Biochemist: A tryptophan in a loop stands out at this site on our target, a bacterial DUF1579 domain-containing protein.

The target sequence is: MEIMNLSSSLAGHWRGTYRLILNWLPDPDFISDSDLSVKSVANGKFLVLDYDWQHEGASQDGLLLIGNVNKAQELTASWVDSWGMSGKIMNCNGTISQDGYISLLGAYEVPDHPDWGWRTEIHCPTADTLKITMYNISPEGEESLAVDSSYTRVNRTNDELTPEK

The starting minibinder, 80 residues long, is: RKIYPFFYNGHLVVIIINDDGSIEIEVYDDDGDDEDAKKVLEKLVELFRNRYNPDDKKYKVTIYKKDNGWRATLTPDDDQ

The two are predicted to dock like this:
């Protein structure tokens, strides 16, 4: 997959849902509306994903900066979110799969335990749909879905309503 | 025992579910907003009561402060 095609596939404005999963609860899903903006920056070398969401009425937001998108082999990324990381930046490394999935792997410290992993995947199932999923990864390698967001592309200058799927 | 680290409203949280059914909640206070960490802890205790314990099981709840945040222990009330 060419990097220029990846940036044009993702760039734009998206609207959908952010699904937070607290898997230690029997009713674990917390779903809110989410707006996502994806921009190509620094002469196509980076993508910026800038999104919002809510939890129990409180506004949340996050930002993911992905680098090396023009080279297609070794992605770098930095992720922040108002919900997580206690003001720290998560640095990630990743790749693009054969099926066009971006996959980014980072880690975080848990006191008195080995580090846990965090994997973020981004892909477009169709030209007008985008999914972001995030996984909490135990030191033993067990993965649990933690975030599952789904978006539809928004056309802000169209005089007609954009169809929703 | 089972350990569930996650983030809640800007804080690292660790939920520990022990083999005896007791639950430990740890909220970490990275650089000193001690009252915000306590509010997060209290919210998590309430989430447990509302969503984890629909059968009205009784827990003794102990909340205490540590150097790096707040802790709660939820111990089953073993009348049976």
């Amino acid at each position: 997959m060419e990097i220029m095609n990846l940036s044009s596939s993702l760039a734009g404005h998206w609207r959908g849902t952010y699904r937070l999963i607290l898997n230690w609860l029997p009713d674990p899903d917390f779903i809110s509306d989410s707006d996502l903006s994806v921009k190509s920056v620094a002469n196509g070398k980076f993508l910026v994903l800038d999104y919002d969401w809510q939890h129990e009425g409180a506004s949340q937001d996050g930002l993911l900066l992905i680098g090396n998108v023009n080279k297609a082999q070794e992605l770098t990324a930095s992720w922040v979110d108002s919900w997580g990381m206690s003001g720290k930046i998560m640095n990630c490394n990743g790749t693009i799969s054969q099926d066009g999935y971006i996959s980014l792997l980072g880690a975080y410290e848990v006191p008195d335990h080995p580090d846990w992993g965090w994997r973020t995947e981004i892909h477009c199932p169709t030209a007008d749909t985008l999914k972001i999923t995030m996984y909490n990864i135990s030191p033993e390698g067990e993965e649990s879905l933690a975030v599952d967001s789904s978006y539809t592309r928004v056309n802000r200058t169209n005089d007609e309503l954009t169809p929703e799927k | 025992r089972k350990i569930y680290p996650f983030f809640y409203n800007g804080h690292l949280v660790v939920i520990i579910i022990n083999d005896d059914g007791s639950i430990e909640i740890e909220v970490y206070d990275d650089d000193g907003d001690d009252e915000d960490a306590k509010k997060v802890l209290e919210k998590l205790v309430e989430l447990f009561r509302n969503r984890y314990n629909p059968d009205d099981k009784k827990y003794k709840v102990t909340i205490y402060k540590k150097d790096n945040g707040w802790r709660a222990t939820l111990t089953p009330d073993d009348d049976q």

What is the evidence for each binder mutation's effect?

Structural biologist: Structures and effects alike come from a model that predicts and rates the interface, not from measurement. Each mutant is built on, and compared with, the best design so far, the reference.

Biochemist: What does Tyr8Asp do in the binder's first strand?

Structural biologist: Expected affinity stays about level. The tyrosine touches target His55 and Trp83, hydrogen-bonding to the histidine. Aspartate gives up His55 but hydrogen-bonds to Trp83, which may compensate.

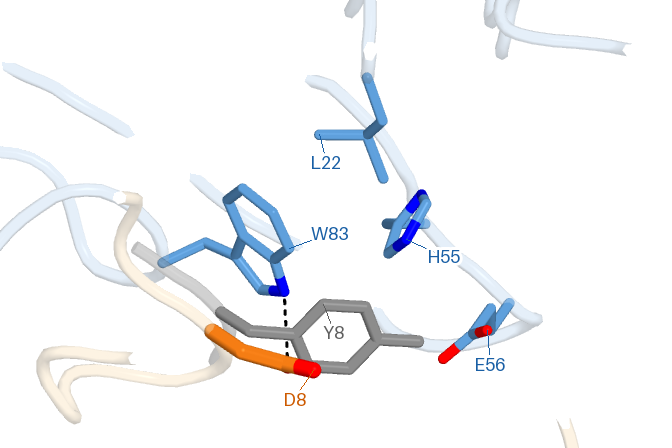
Tyr8Asp near target His55 and Trp83, with the old side chain gray, the new one orange and target residues blue. Only one of the repeated predictions is pictured each time, with dashes for its possible hydrogen bonds; the text follows the consensus of the predictions, so the two can differ.

Biochemist: And Gly10Pro, in the following loop?

Structural biologist: No real change in affinity is predicted. Proline, lacking an amide hydrogen, loses glycine's backbone pairing with target Ser82, Trp83 and Ser86, though a hydrogen bond to Ser86 remains. New contacts elsewhere with target Val110 and His113 may offset that.

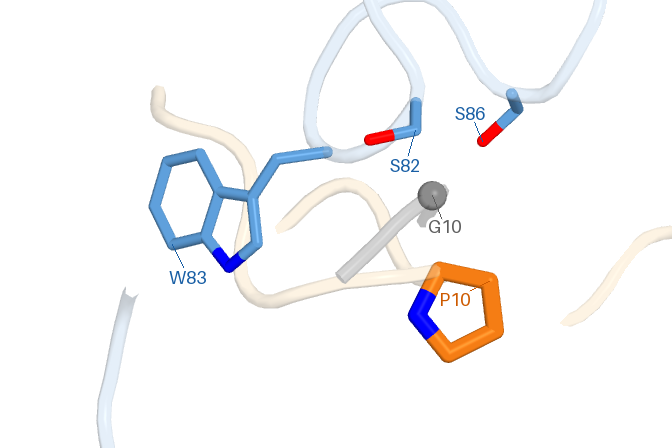
Gly10Pro beside target Ser82, Trp83 and Ser86.

Biochemist: What about Pro5Ala in the first strand?

Structural biologist: It is expected to enhance affinity, and becomes the reference. Proline rests against target Tyr108, Val110 and Trp116, with a backbone hydrogen bond to Asn136. Alanine keeps Trp116 and Asn136 and adds a backbone hydrogen bond to Tyr108, plausibly because its amide is now free.

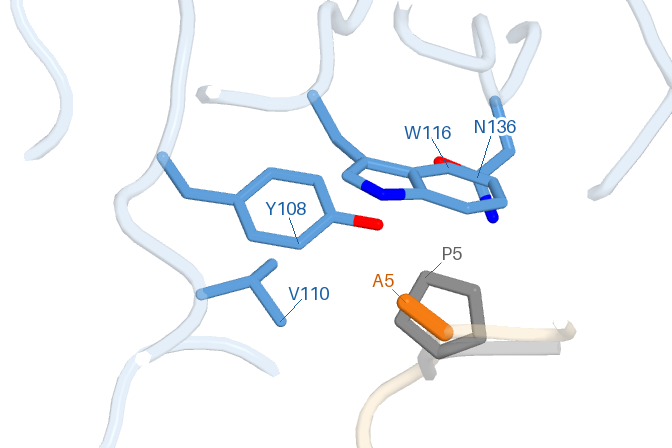
Pro5Ala among target Tyr108, Val110, Trp116 and Asn136.

Biochemist: How does Phe6Ala + Asn9Glu fare?

Structural biologist: Predicted affinity hardly moves. Alanine still reaches target Trp24, so the ring seems dispensable. In the loop, glutamate retains asparagine's contact with target Trp83 but sits near target Glu56, where repulsion could cancel a gain.

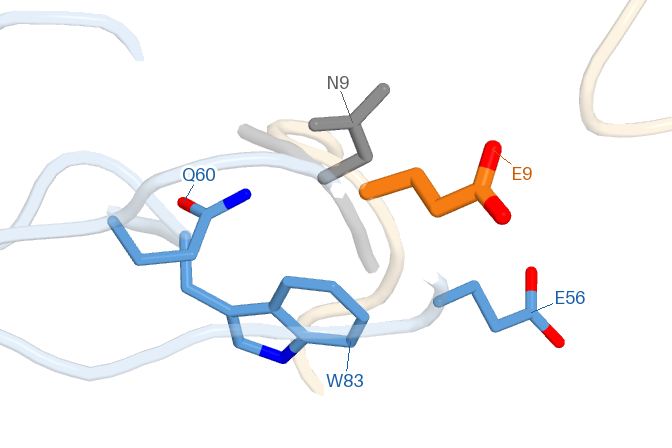
Asn9Glu near target Glu56, Gln60 and Trp83.

Biochemist: And Ala5Arg + Leu12Phe, on the first and second strands?

Structural biologist: That pair is expected to reduce affinity sharply. Arginine stays against target Trp116 but loses the backbone bond to Tyr108, while phenylalanine meets target Tyr108 and Val110 as leucine does. Binder Phe7 also loses its backbone bond to target Trp83. Extra bulk at either position may displace the sheet.

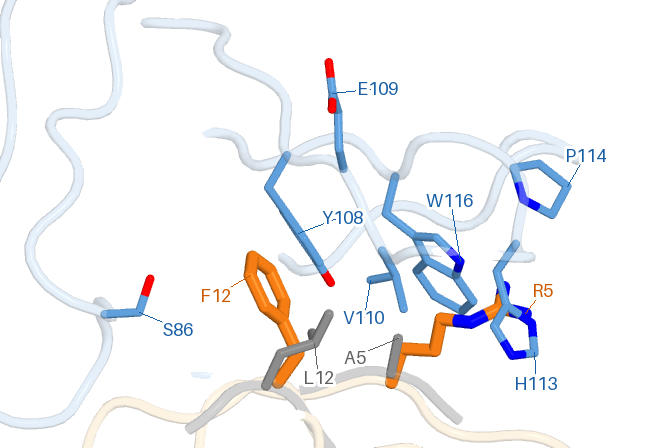
Ala5Arg + Leu12Phe with target Tyr108, Val110 and Trp116.

Biochemist: What happens with Phe6Ala + Glu26Asp?

Structural biologist: Enhanced affinity is expected, and both mutations enter the reference. Position 6 still touches target Trp24, and neither acid at position 26, in the third strand, has a steady target partner. Binder Ala5 now meets target Tyr108, and binder Tyr8 meets target Trp24. The strand may settle better, but neither mutation is isolated.

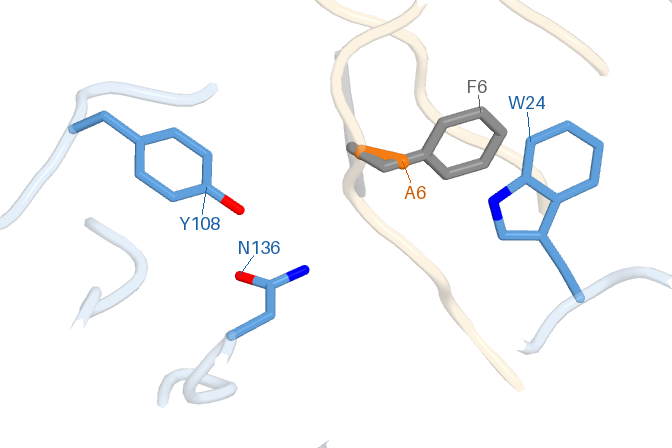
Phe6Ala with target Trp24, Tyr108 and Asn136.

Biochemist: And Asp31Ile + Phe48Leu, in a loop and the helix?

Structural biologist: This mutant is expected to enhance affinity and takes over as the reference. Isoleucine lies against target Ser86, which aspartate only grazes, and leucine preserves phenylalanine's contact with target Trp24. Closer loop packing might help, though the credit belongs to the pair.

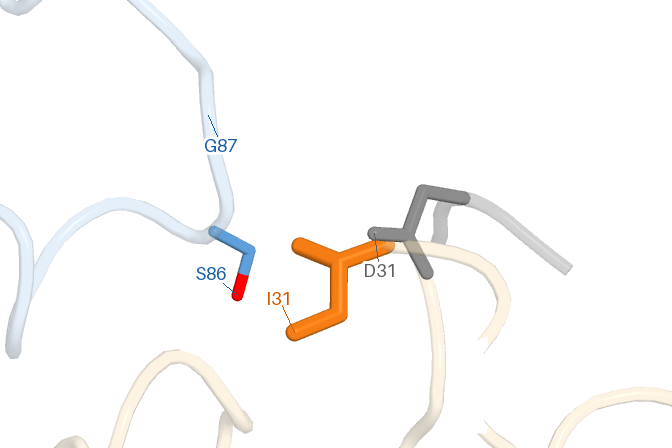
Asp31Ile beside target Ser86 and Gly87.

Biochemist: What about Tyr52Phe, further along the helix?

Structural biologist: Affinity is predicted to hold steady. Either ring merely brushes target Trp24, so the hydroxyl apparently contributes little.

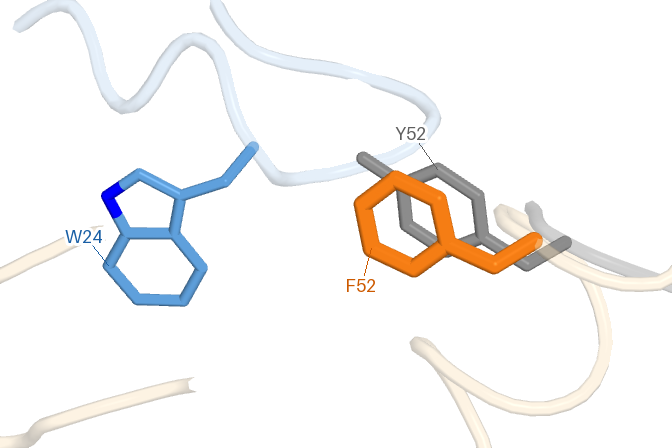
Tyr52Phe near target Trp24.

Biochemist: How about Ala5Leu + Ile15His?

Structural biologist: A large reduction in affinity is expected. Leucine adds contact with target Val110, and histidine, on the second strand, replaces isoleucine against target Trp24. However, binder Leu12 leaves target Tyr108, and binder Lys2 loses its salt bridge to target Glu142. Crowding at position 5 or polarity at 15 could be responsible.

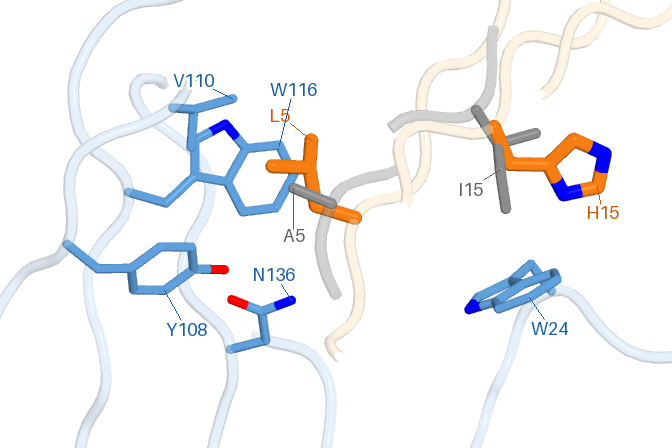
Ala5Leu + Ile15His with target Trp24, Val110 and Trp116.

Biochemist: And Tyr28Asn + Arg51Ala, in the third strand and helix?

Structural biologist: They leave expected affinity much the same. Asparagine touches target Pro111 as tyrosine does, while alanine keeps arginine's contact with target Pro26 and loses Leu25. Neither large side chain seems essential.

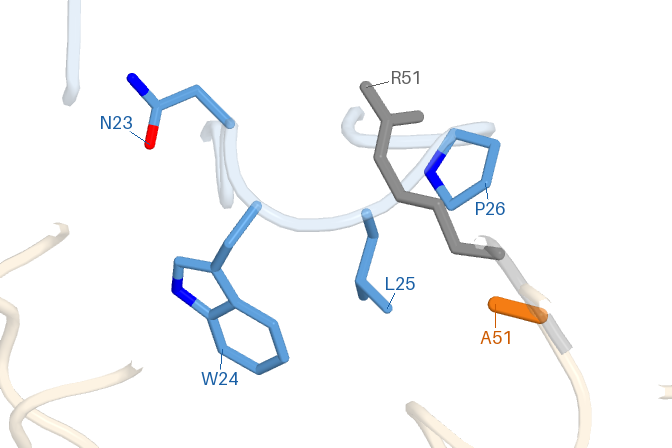
Arg51Ala beside target Trp24, Leu25 and Pro26.

Biochemist: What does Gly10Thr + Arg51Glu do?

Structural biologist: It is expected to reduce affinity. Threonine retains glycine's backbone bonds to target Trp83 and Ser86. Glutamate keeps target Pro26 and loses Leu25, but so does the tolerated alanine, so the contacts don't explain the result. Loop strain or the charge reversal might.

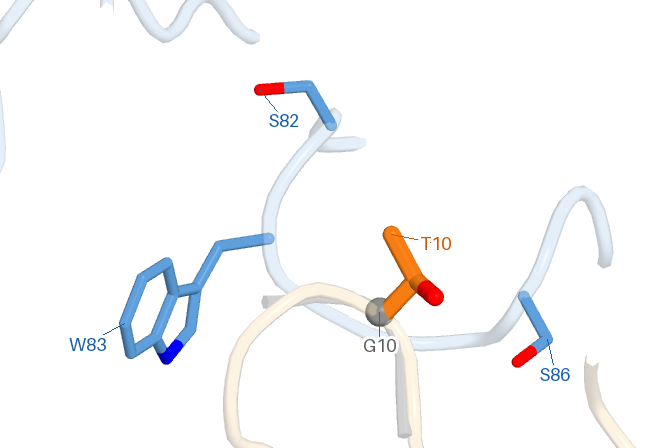
Gly10Thr beside target Ser82, Trp83 and Ser86.

Biochemist: And Tyr4Asn + Leu12Trp?

Structural biologist: Predicted affinity falls steeply. Asparagine, on the first strand, still touches target Trp24. Tryptophan extends beyond leucine's target partners, Tyr108 and Val110, to Ser86 and Pro111. Yet the salt bridge to target Glu142 disappears and binder Ala6 leaves target Trp24. The larger ring may shift the binder, though losing the tyrosine could also matter.

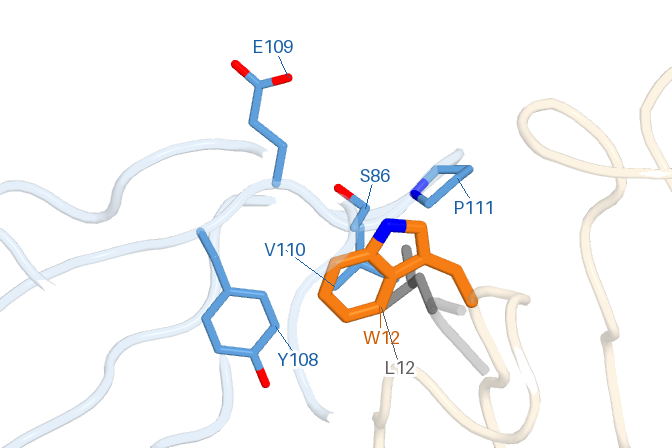
Leu12Trp among target Ser86, Tyr108, Val110 and Pro111.

Biochemist: What comes of Phe7Glu + Leu48Val?

Structural biologist: The combination is expected to reduce affinity greatly. From the first strand, phenylalanine nestles against target Trp83, Gly84, Met85 and Tyr108. Glutamate loses Met85, Tyr108 and the backbone bond to Trp83, and a charge probably suits this largely nonpolar patch poorly. Valine, shorter than leucine, also scarcely reaches target Trp24.

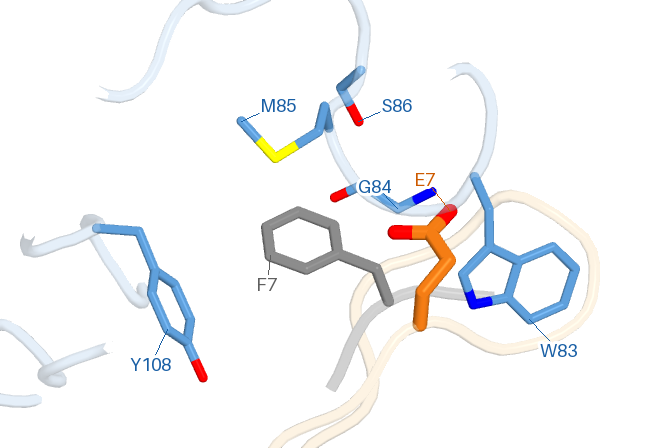
Phe7Glu among target Trp83, Gly84, Met85 and Tyr108.

Biochemist: And Leu12Glu + Lys43Gln?

Structural biologist: Much weaker affinity is expected. Glutamate trades leucine's nonpolar contact with target Tyr108 and Val110 for a hydrogen bond to Ser86. On the helix, neutral glutamine forfeits lysine's salt bridge to target Glu56. Either loss could be costly.

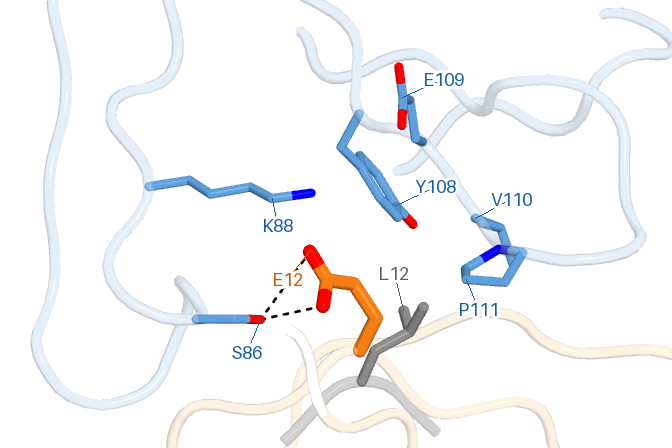
Leu12Glu near target Ser86, Tyr108 and Val110.

Biochemist: What about Leu47Ala + Leu48Val in the helix?

Structural biologist: Expected affinity is essentially unchanged, although position 47 withdraws from target Leu25 and position 48 from target Trp24, leaving only glancing contact. Since valine is tolerated here, Phe7Glu is the likelier cause of the predicted drop with Phe7Glu + Leu48Val.

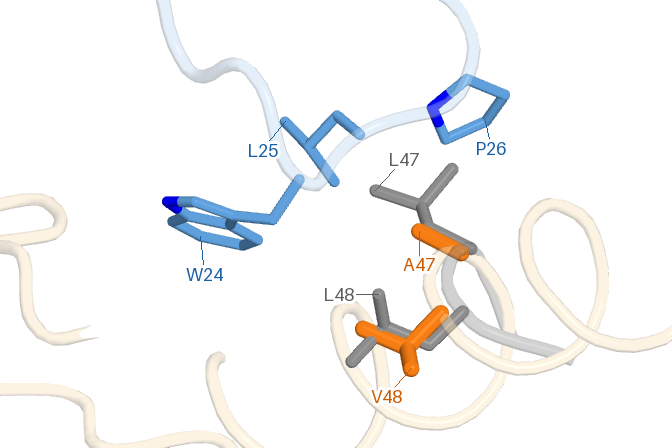
Leu47Ala + Leu48Val beside target Trp24, Leu25 and Pro26.

Biochemist: And Tyr4His + Tyr52His?

Structural biologist: The prediction is similar affinity. Histidine at position 4 keeps a ring against target Trp24, while position 52 loses only a faint contact with it. The salt bridge to target Glu142 goes too, suggesting that its loss alone doesn't explain the earlier drops.

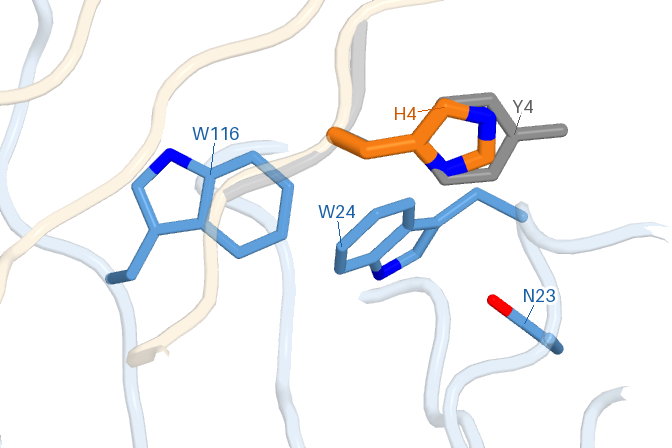
Tyr4His with target Asn23, Trp24 and Trp116.

Biochemist: Which design comes out best overall?

Structural biologist: The reference carrying Pro5Ala + Phe6Ala + Glu26Asp + Asp31Ile + Phe48Leu. Together these are expected to enhance affinity greatly over the start, and the interface is predicted with confidence.

Its sequence is: RKIYAAFYNGHLVVIIINDDGSIEIDVYDDIGDDEDAKKVLEKLVELLRNRYNPDDKKYKVTIYKKDNGWRATLTPDDDQ

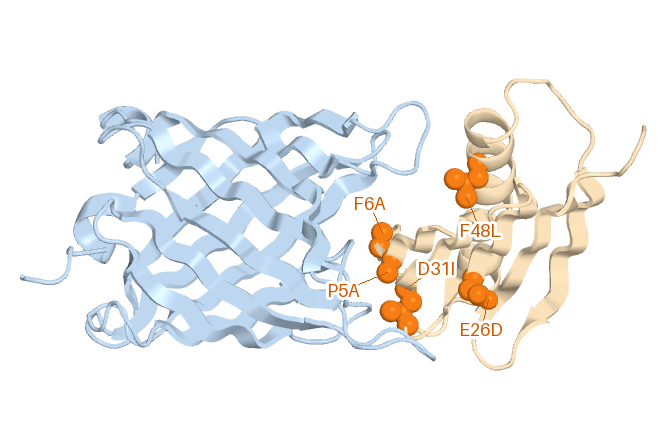
The final complex, with the target pale blue, the binder pale orange and side chains that differ from the start as orange spheres.

Biochemist: So what does this target want from a binder?

Structural biologist: The predictions favor a first strand and adjoining loop whose backbone hydrogen-bonds to target Asn136, Trp83 and Ser86. They favor small alanine at binder position 5, accept it at 6, and keep phenylalanine at 7 against target Trp83, Met85 and Tyr108. Position 12 appears to want a medium, nonpolar leucine against target Tyr108 and Val110.

Binder Tyr4, Ala6, Ile15, Leu44 and Leu48 give target Trp24 largely hydrophobic surroundings. The favored design also sets binder Ile31 against target Ser86 and pairs binder Lys43 with target Glu56. Binder positions 8, 28, 47, 48 and 52 tolerate some substitution.

The predictions argue against bulk at position 5, aromatic or acidic residues at 12, a charge at 7, and possibly polarity at 15, although each of those warnings rests on paired mutations.